# Antibody variants against the ferredoxin component of naphthalene 1,2-dioxygenase

Our target was the ferredoxin component of the bacterial naphthalene 1,2-dioxygenase system: MTEKWIDAVALSEIPEGDVLEVIIEGKDLALYEVEGEIYATDNLCTHGAARLSDGFLEGREIECPLHQGRFDVCTGKALCAPLTEDVKTYPVKIEGQRVMVGLS

Our starting antibody Fv, numbered sequentially along each chain, was: VH: QVQLVQSGAEVKKPGASVKVSCKGSGYTFTKRNRHWVRQAPGQRLEWIGEINKKGKAARYNQKFKGRVTLTVDISASTAYMELSSLRSEDTAVYYCARKGDLIGELDIWGQGTLVTVSS VL: DVVMTQSPLSLPVTPGEPASISCRSSQSLLDRYGDNQLNWYLQKPGQSPQLLIYGASNRASGVPDRFSGSGSGTDFTLKISRVEAEDVGVYYCMQSLEVPRTFGQGTKVEIK

Co-folded model of the target and the binder:
Amino acid sequence: MTEKWIDAVALSEIPEGDVLEVIIEGKDLALYEVEGEIYATDNLCTHGAARLSDGFLEGREIECPLHQGRFDVCTGKALCAPLTEDVKTYPVKIEGQRVMVGLS
Amino acid sequence: QVQLVQSGAEVKKPGASVKVSCKGSGYTFTKRNRHWVRQAPGQRLEWIGEINKKGKAARYNQKFKGRVTLTVDISASTAYMELSSLRSEDTAVYYCARKGDLIGELDIWGQGTLVTVSS
Amino acid sequence: DVVMTQSPLSLPVTPGEPASISCRSSQSLLDRYGDNQLNWYLQKPGQSPQLLIYGASNRASGVPDRFSGSGSGTDFTLKISRVEAEDVGVYYCMQSLEVPRTFGQGTKVEIK
Repeated sequence: MTEKWIDAVALSEIPEGDVLEVIIEGKDLALYEVEGEIYATDNLCTHGAARLSDGFLEGREIECPLHQGRFDVCTGKALCAPLTEDVKTYPVKIEGQRVMVGLS
Repeated sequence: QVQLVQSGAEVKKPGASVKVSCKGSGYTFTKRNRHWVRQAPGQRLEWIGEINKKGKAARYNQKFKGRVTLTVDISASTAYMELSSLRSEDTAVYYCARKGDLIGELDIWGQGTLVTVSS
Repeated sequence: DVVMTQSPLSLPVTPGEPASISCRSSQSLLDRYGDNQLNWYLQKPGQSPQLLIYGASNRASGVPDRFSGSGSGTDFTLKISRVEAEDVGVYYCMQSLEVPRTFGQGTKVEIK
């Protein structure tokens, strides 16, 4: 399995302690800044048709704006009802001032 | 410097609506959520709700759901709180506050807007 | 809703002496990562609230080191090591773990 690293966005574009939507190679992803680190997940909530980037990031937990379910953005784990599925995560690395996301 | 500047005091009759504005400056407006909190005379602070940094979604204290609408105007760097069906119990100072970048703290507060509801 | 209870509600102090304010929550404020979702604010007379302490024990920028926060879970304390005249006002704790956010009743600190 070979990761393809894609340049997603300038690091400065990601709001501190918050989430930003990016679309790379047709994938709608959410990027999160948590205590100096950048994480990435699918942007669509696994429970319903809502974007996590429109929700509320509190520490490392993102709350979906539709049904208030929460995910850990570092692991993708669904944390509470009504969620029954984890959200997919993507590896991230910083090169220079650019956020790179690993797609496979 | 980071500031939140709110609209001036308002006097309203019961049954009316009020819309309070909160203009942010000194930071990138679309990078921080806004909260609204009120304080009735001699009472504790009471959280009203929070609006997403781009106005896409809001969370409300259920006590106010149905009467409060939070919005933003990104081009004006301004958040708004509208409270309808006013009652005398709604007489309070209304504050906007900015979410901090760490956990849930409210790091910058507006100066407050007195809303007086009297007949 | 998470109920926040402060004591004392009124705290007359002599300048230069210590002060201590208690805040208790109806449920633990520890999140899944071991961080306490508890914040302290000071509202000076005629002013809006200002952040003093976040995460139970971290001083906000510009807050003098005579202010300290401690505690975990359901029991928290704000201490002022040597009260100064400018410290008068009402102190509130706020929990940020649950929606709605909730505040304590306030503790009025005043010079006696």

Every structure and binding effect here was computed rather than measured, and any could be mistaken.

## The loops around target Phe56 and Glu61

Our first mutant combined VH R59S with VL Y33L, and in silico it fell far below the starting design, our initial reference. VH Arg59 had rested on target Phe56 and formed salt bridges with Glu58 and Glu63. VL Tyr33 had lain against target Arg60, Glu61 and Asp72, hydrogen-bonding to the acids. The mutant could not be placed reliably on the target. Serine and leucine presumably could not supply that chemistry, though their separate costs remained unknown.

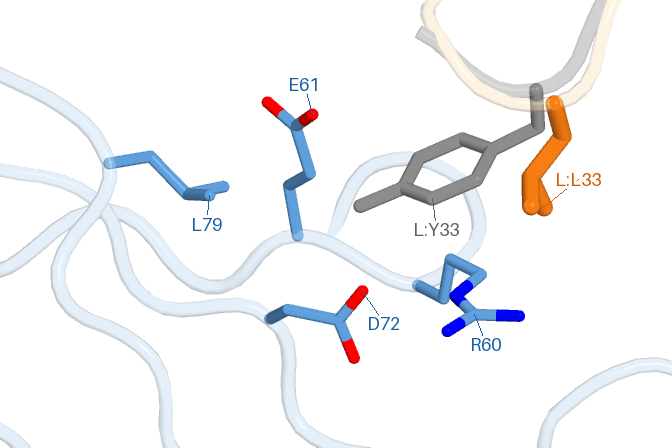
VL Y33L is laid onto the reference pose near target Arg60, Glu61, Asp72 and Leu79, with the old side chain gray, the new one orange and target residues blue. In every panel, a dashed line is a polar contact in that particular model; some don't hold up in repeat predictions, and the text doesn't count them.

VH E50F with VH D101S gave a far poorer predicted binder. VH Glu50 had touched target Phe56 close to Glu58, while VH Asp101 had pressed against target Glu16. You might have expected removing like charges to help, yet no dependable binding mode emerged. Perhaps phenylalanine was too bulky, or serine gave up useful contact.

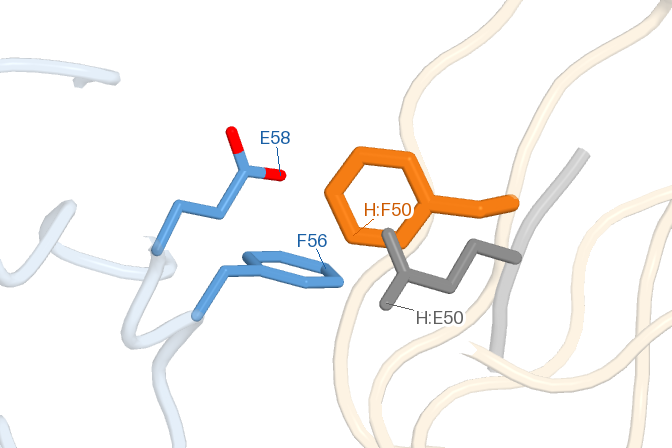
VH E50F is shown beside target Phe56 and Glu58.

Next came VH I103M, which performed about as well as the reference in silico and was not kept. Neither isoleucine nor methionine made lasting contact from this CDR-H3 position, so there was apparently little to gain or lose.

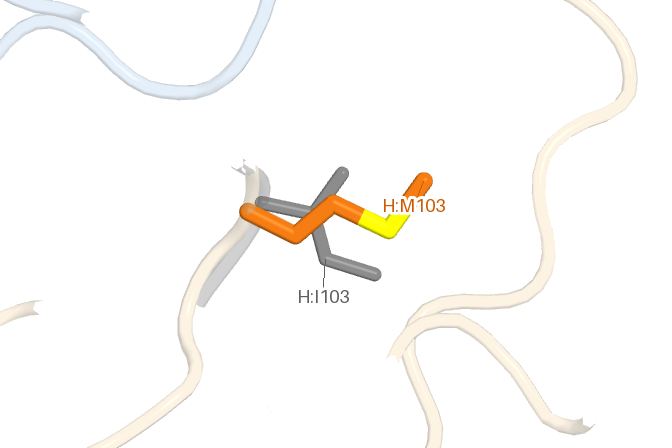
VH I103M appears with no target residue close enough to draw.

VH N33P, in CDR-H1, underperformed in silico. The asparagine had only grazed target Asp18 and Phe56, but with proline the antibody's placement became uncertain. Such faint contacts did not explain the loss, although proline may have disturbed the loop.

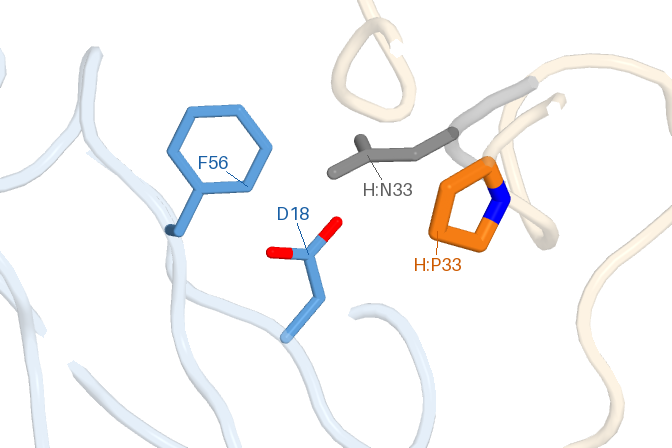
VH N33P is drawn with target Asp18 and Phe56.

Pairing VH N33L with VH E50Q made a far poorer predicted binder. Both original residues had bordered target Phe56, and the mutant yielded no trustworthy complex. Glutamine preserved the size of VH Glu50 while removing its charge near target Glu58, but we could not separate that effect from the leucine's.

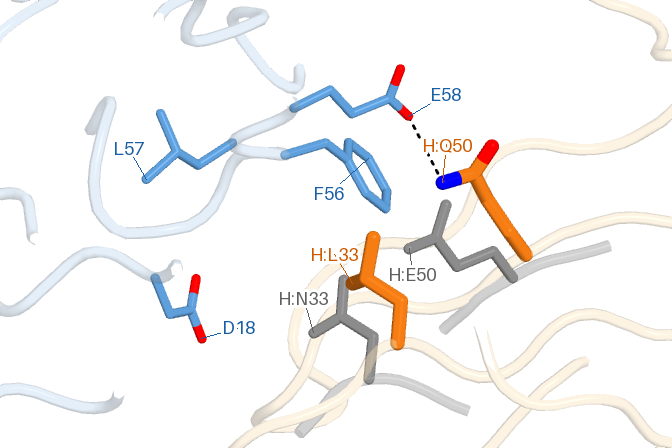
VH E50Q and VH N33L appear with target Asp18, Phe56, Leu57 and Glu58.

In CDR-H2, VH N52S underperformed heavily in silico. The asparagine had hydrogen-bonded to the backbone of target Gly55 and leaned on Phe56. With serine, the modelled arrangement was unreliable, possibly because this side chain, though still polar, was too short to do both jobs.

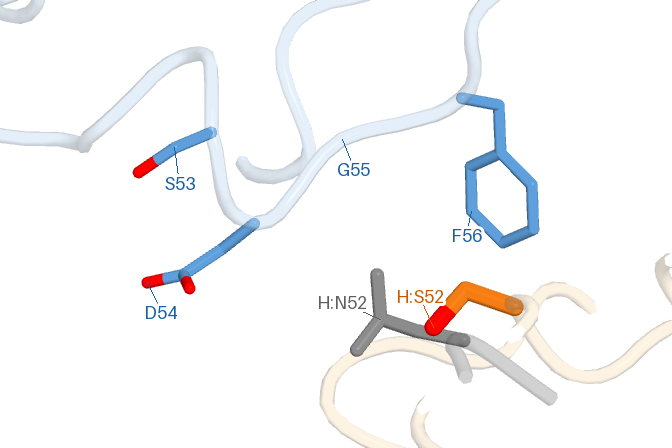
VH N52S is shown near target Ser53, Asp54, Gly55 and Phe56.

VH E50Y, on its own, was a much poorer predicted binder. Glutamate had fitted against target Phe56 despite nearby Glu58, whereas tyrosine left no convincing docked structure. Together with the phenylalanine mutant, this suggested too little room for an aromatic ring.

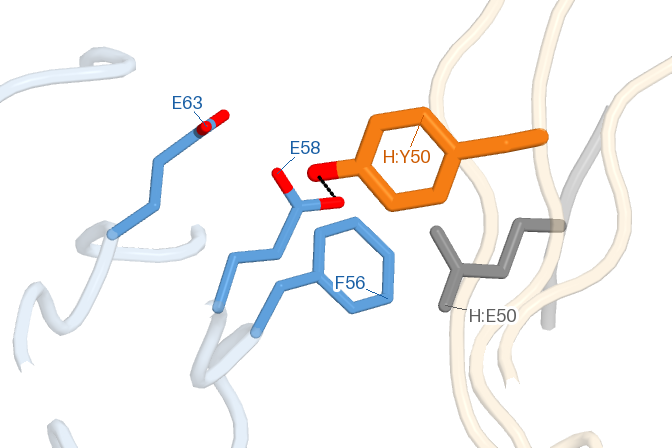
VH E50Y is drawn with target Phe56, Glu58 and Glu63.

Over in CDR-L3, VL L97Q left predicted binding essentially unchanged, and the reference stayed. Neither leucine nor glutamine engaged the target consistently, which probably made the shift in polarity unimportant.

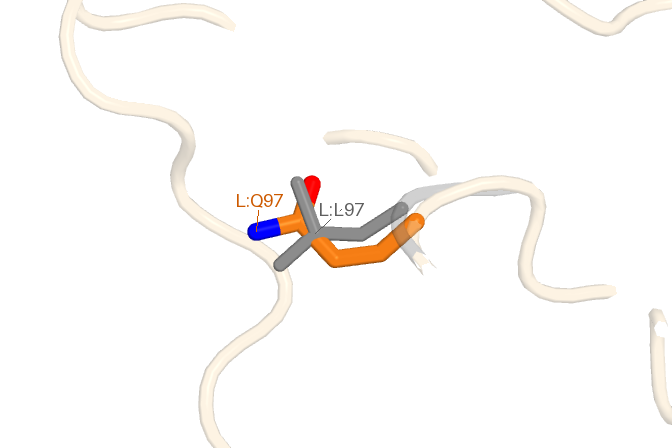
VL L97Q is shown with no target residue within drawing range.

With VH N33V, the antibody underperformed by a wide margin in silico. The light contact with target Asp18 and Phe56 again gave way to an uncertain placement. Mutants carrying proline, leucine and valine here had now all lost ground, so the asparagine's polar amide may have supported the loop's shape.

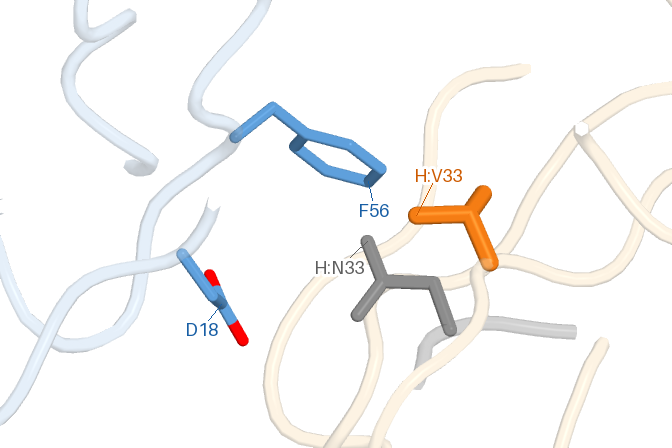
VH N33V appears beside target Asp18 and Phe56.

## The loops near target Glu35, Glu16 and Gly59

VL D35K outperformed the starting design in silico and became the reference. In CDR-L1, the aspartate had put a negative charge near target Glu35, and lysine formed a salt bridge with that same residue. The likely explanation was that repulsion had become attraction.

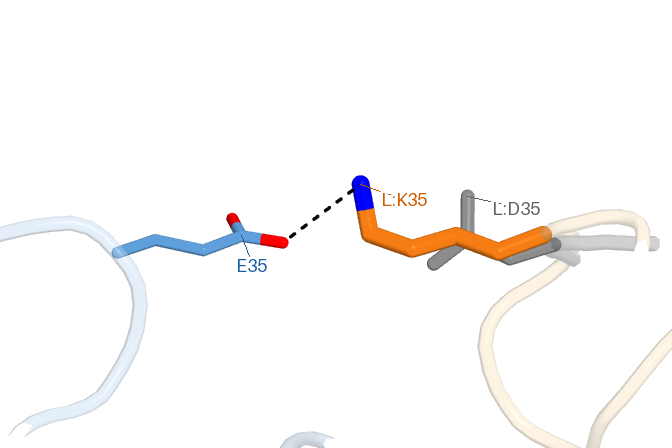
VL D35K is shown with target Glu35.

On that background, VH A57G plus VH D101E was a poorer predicted binder. VH Ala57 had sat against target Phe56, whereas glycine only brushed Phe56 and Asp54. VH Glu101, like the aspartate before it, lay against the similarly charged target Glu16. The missing methyl group offered a plausible reason, but neither replacement was tested alone.

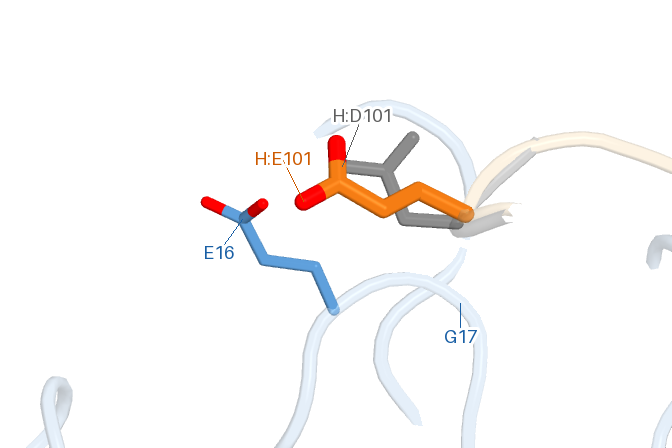
VH D101E is drawn near target Glu16 and Gly17.

VH L102Y gave a better predicted binder and was carried forward alongside VL D35K. Leucine had skimmed target Gly59, and tyrosine made similarly faint contact with Gly17 and Glu35. Next door, however, VH Ile103 now settled against target Glu58 and Gly59. The benefit may therefore have come indirectly, through the seating of CDR-H3.

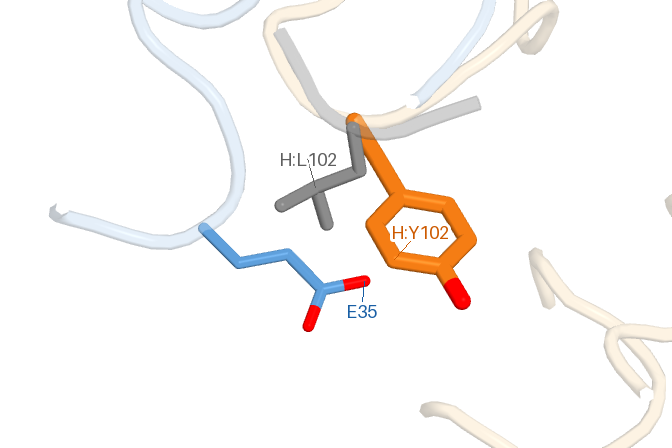
VH L102Y appears with target Glu35.

Together, VH I103M and VL Q37R outperformed the reference in silico, and both were kept. Methionine retained the contact with target Gly59 but gave up Glu58. Meanwhile, VL Arg37 formed a salt bridge to Glu58, where glutamine had made no lasting contact. That bridge was a plausible source of the gain, but VH I103M had been neutral only in a different background, so the credit stayed with the pair.

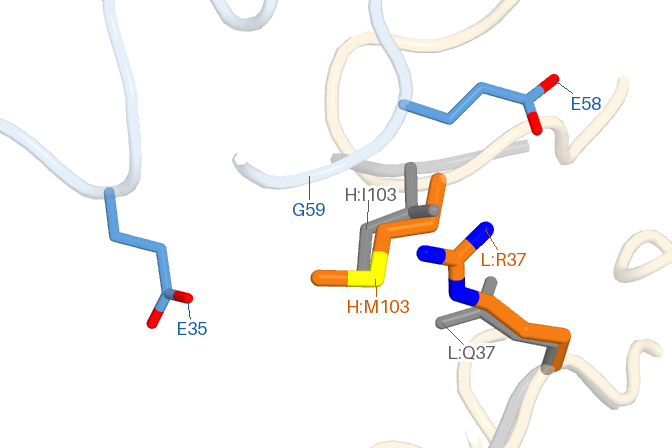
VH I103M and VL Q37R are shown with target Glu35, Glu58 and Gly59.

## Around the target strands bearing Glu58 and Glu61

The mutant carrying VL Y33G and VL S96T fell far short of this reference in silico. Glycine lost the tyrosine's hydrogen bonds to target Glu61 and Asp72 and scarcely reached Arg60. VL Thr96, like serine, merely grazed target Glu58. Contacts also disappeared between VH Lys31 and target Pro15, VH Asn52 and the target Asp54 backbone, and VH Met103 and target Gly59. The tyrosine may have steadied the wider interface, although it was never replaced alone.

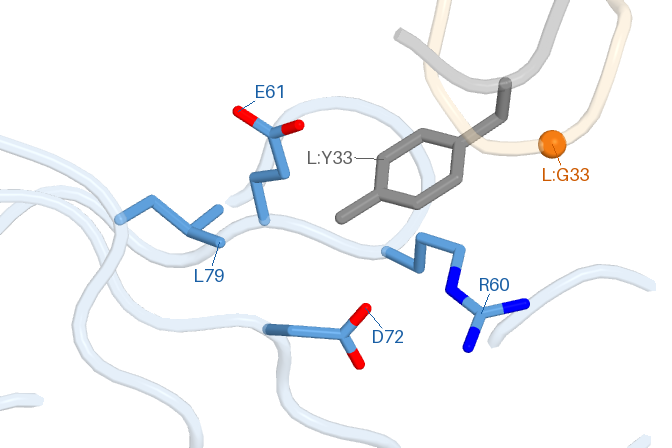
VL Y33G is drawn with target Arg60, Glu61, Asp72 and Leu79.

VH R59K with VL R32K produced a far poorer predicted binder. VH Lys59 kept target Phe56 and Glu63 but lost the bridge to Glu58. VL Lys32 still paired with target Glu61 but no longer nestled against it or Leu79. Elsewhere, new contacts, including VH Arg32 with target Glu16, accompanied losses at VH Lys99 and VH Met103. Charge alone seemed insufficient, and arginine's broad, flat head probably mattered at one or both positions.

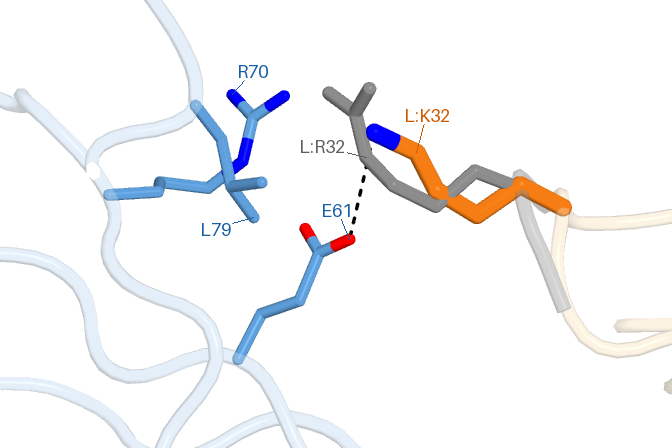
VL R32K appears near target Glu61, Arg70 and Leu79.

VH A58W underperformed severely in silico. Alanine and tryptophan alike made only glancing contact with target Phe56, but VH Asn52 came away from that ring, and VH Met103 from target Gly59. The large indole may have shifted the surrounding loops.

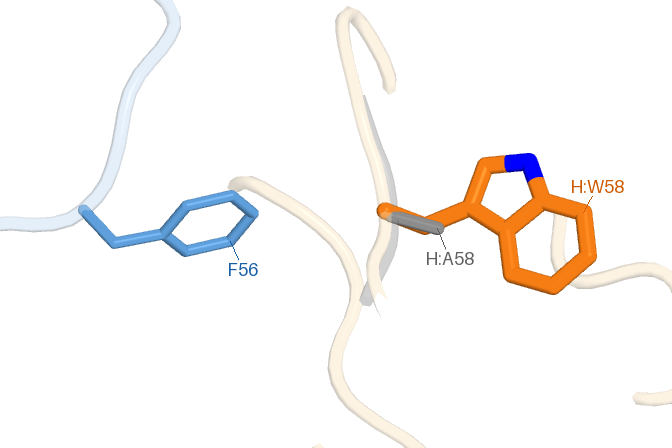
VH A58W is shown beside target Phe56.

VH D101H with VL S96R roughly matched the reference in silico, and neither was retained. Histidine stayed against target Glu16 without the like-charge pairing, and VL Arg96 bridged to target Glu58, which serine had hardly reached. VH Lys99 gained a hydrogen bond to the target Leu57 backbone, and VH Tyr102 closed onto target Glu35. However, VH Glu105 now lay near target Glu58, and VH Met103 lost target Gly59, so gains and costs may have cancelled.

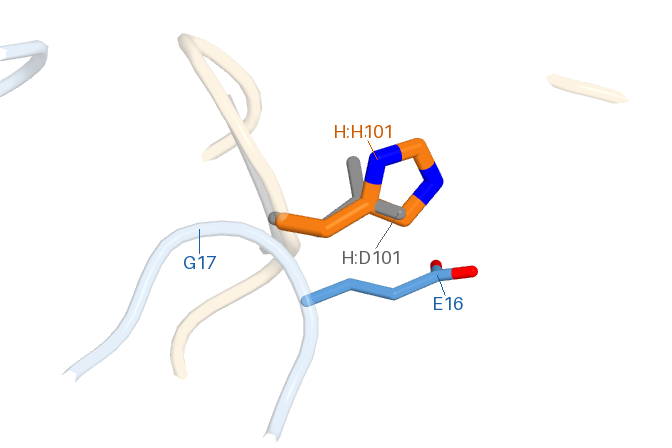
VH D101H is drawn with target Glu16 and Gly17.

## The interface as a whole

The best design carried VL D35K, VL Q37R, VH L102Y and VH I103M. It was a far better predicted binder than the start, with a confidently modelled interface: VH: QVQLVQSGAEVKKPGASVKVSCKGSGYTFTKRNRHWVRQAPGQRLEWIGEINKKGKAARYNQKFKGRVTLTVDISASTAYMELSSLRSEDTAVYYCARKGDYMGELDIWGQGTLVTVSS VL: DVVMTQSPLSLPVTPGEPASISCRSSQSLLDRYGKNRLNWYLQKPGQSPQLLIYGASNRASGVPDRFSGSGSGTDFTLKISRVEAEDVGVYYCMQSLEVPRTFGQGTKVEIK

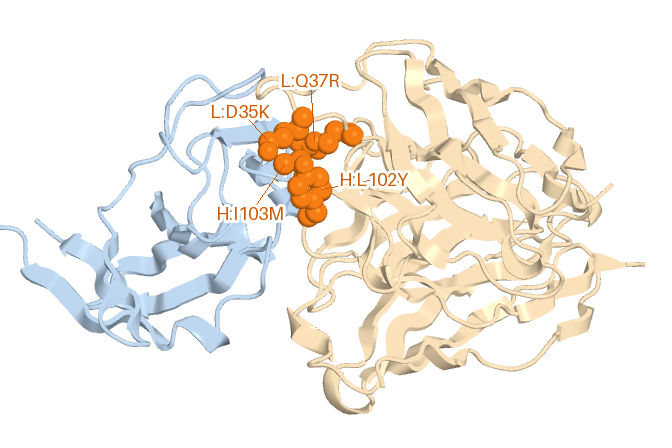
The final complex is shown with the target pale blue, the binder pale orange and side chains differing from the start as orange spheres.

So what did this target want? The predictions favored positive side chains facing its acids, most clearly VL Lys35 opposite target Glu35. VL Arg37, VL Arg101 and VH Arg59 converged on target Glu58, with VH Arg59 also reaching Glu63. VL Arg32 paired with target Glu61, and VH Lys53 and VH Lys99 with target Asp18.

They also favored a close fit around target Phe56, supplied by VH Glu50, Asn52, Ala57 and Arg59, with asparagine retained at VH 33. VL Tyr33 offered a ring and a hydroxyl to the patch around target Glu61 and Asp72, while tyrosine at VH 102 appeared to help seat its hydrophobic neighbour on target Gly59.

The predictions disfavored aromatic bulk at VH 50 and VH 58, nonpolar replacements at VH 33, and serine at VH 52. With the caution that these came in pairs, they also disfavored removing VL Tyr33, trimming VH Ala57, and replacing VH Arg59 or VL Arg32, even with lysine. Complementary charge seemed to help most when the surrounding fit was preserved.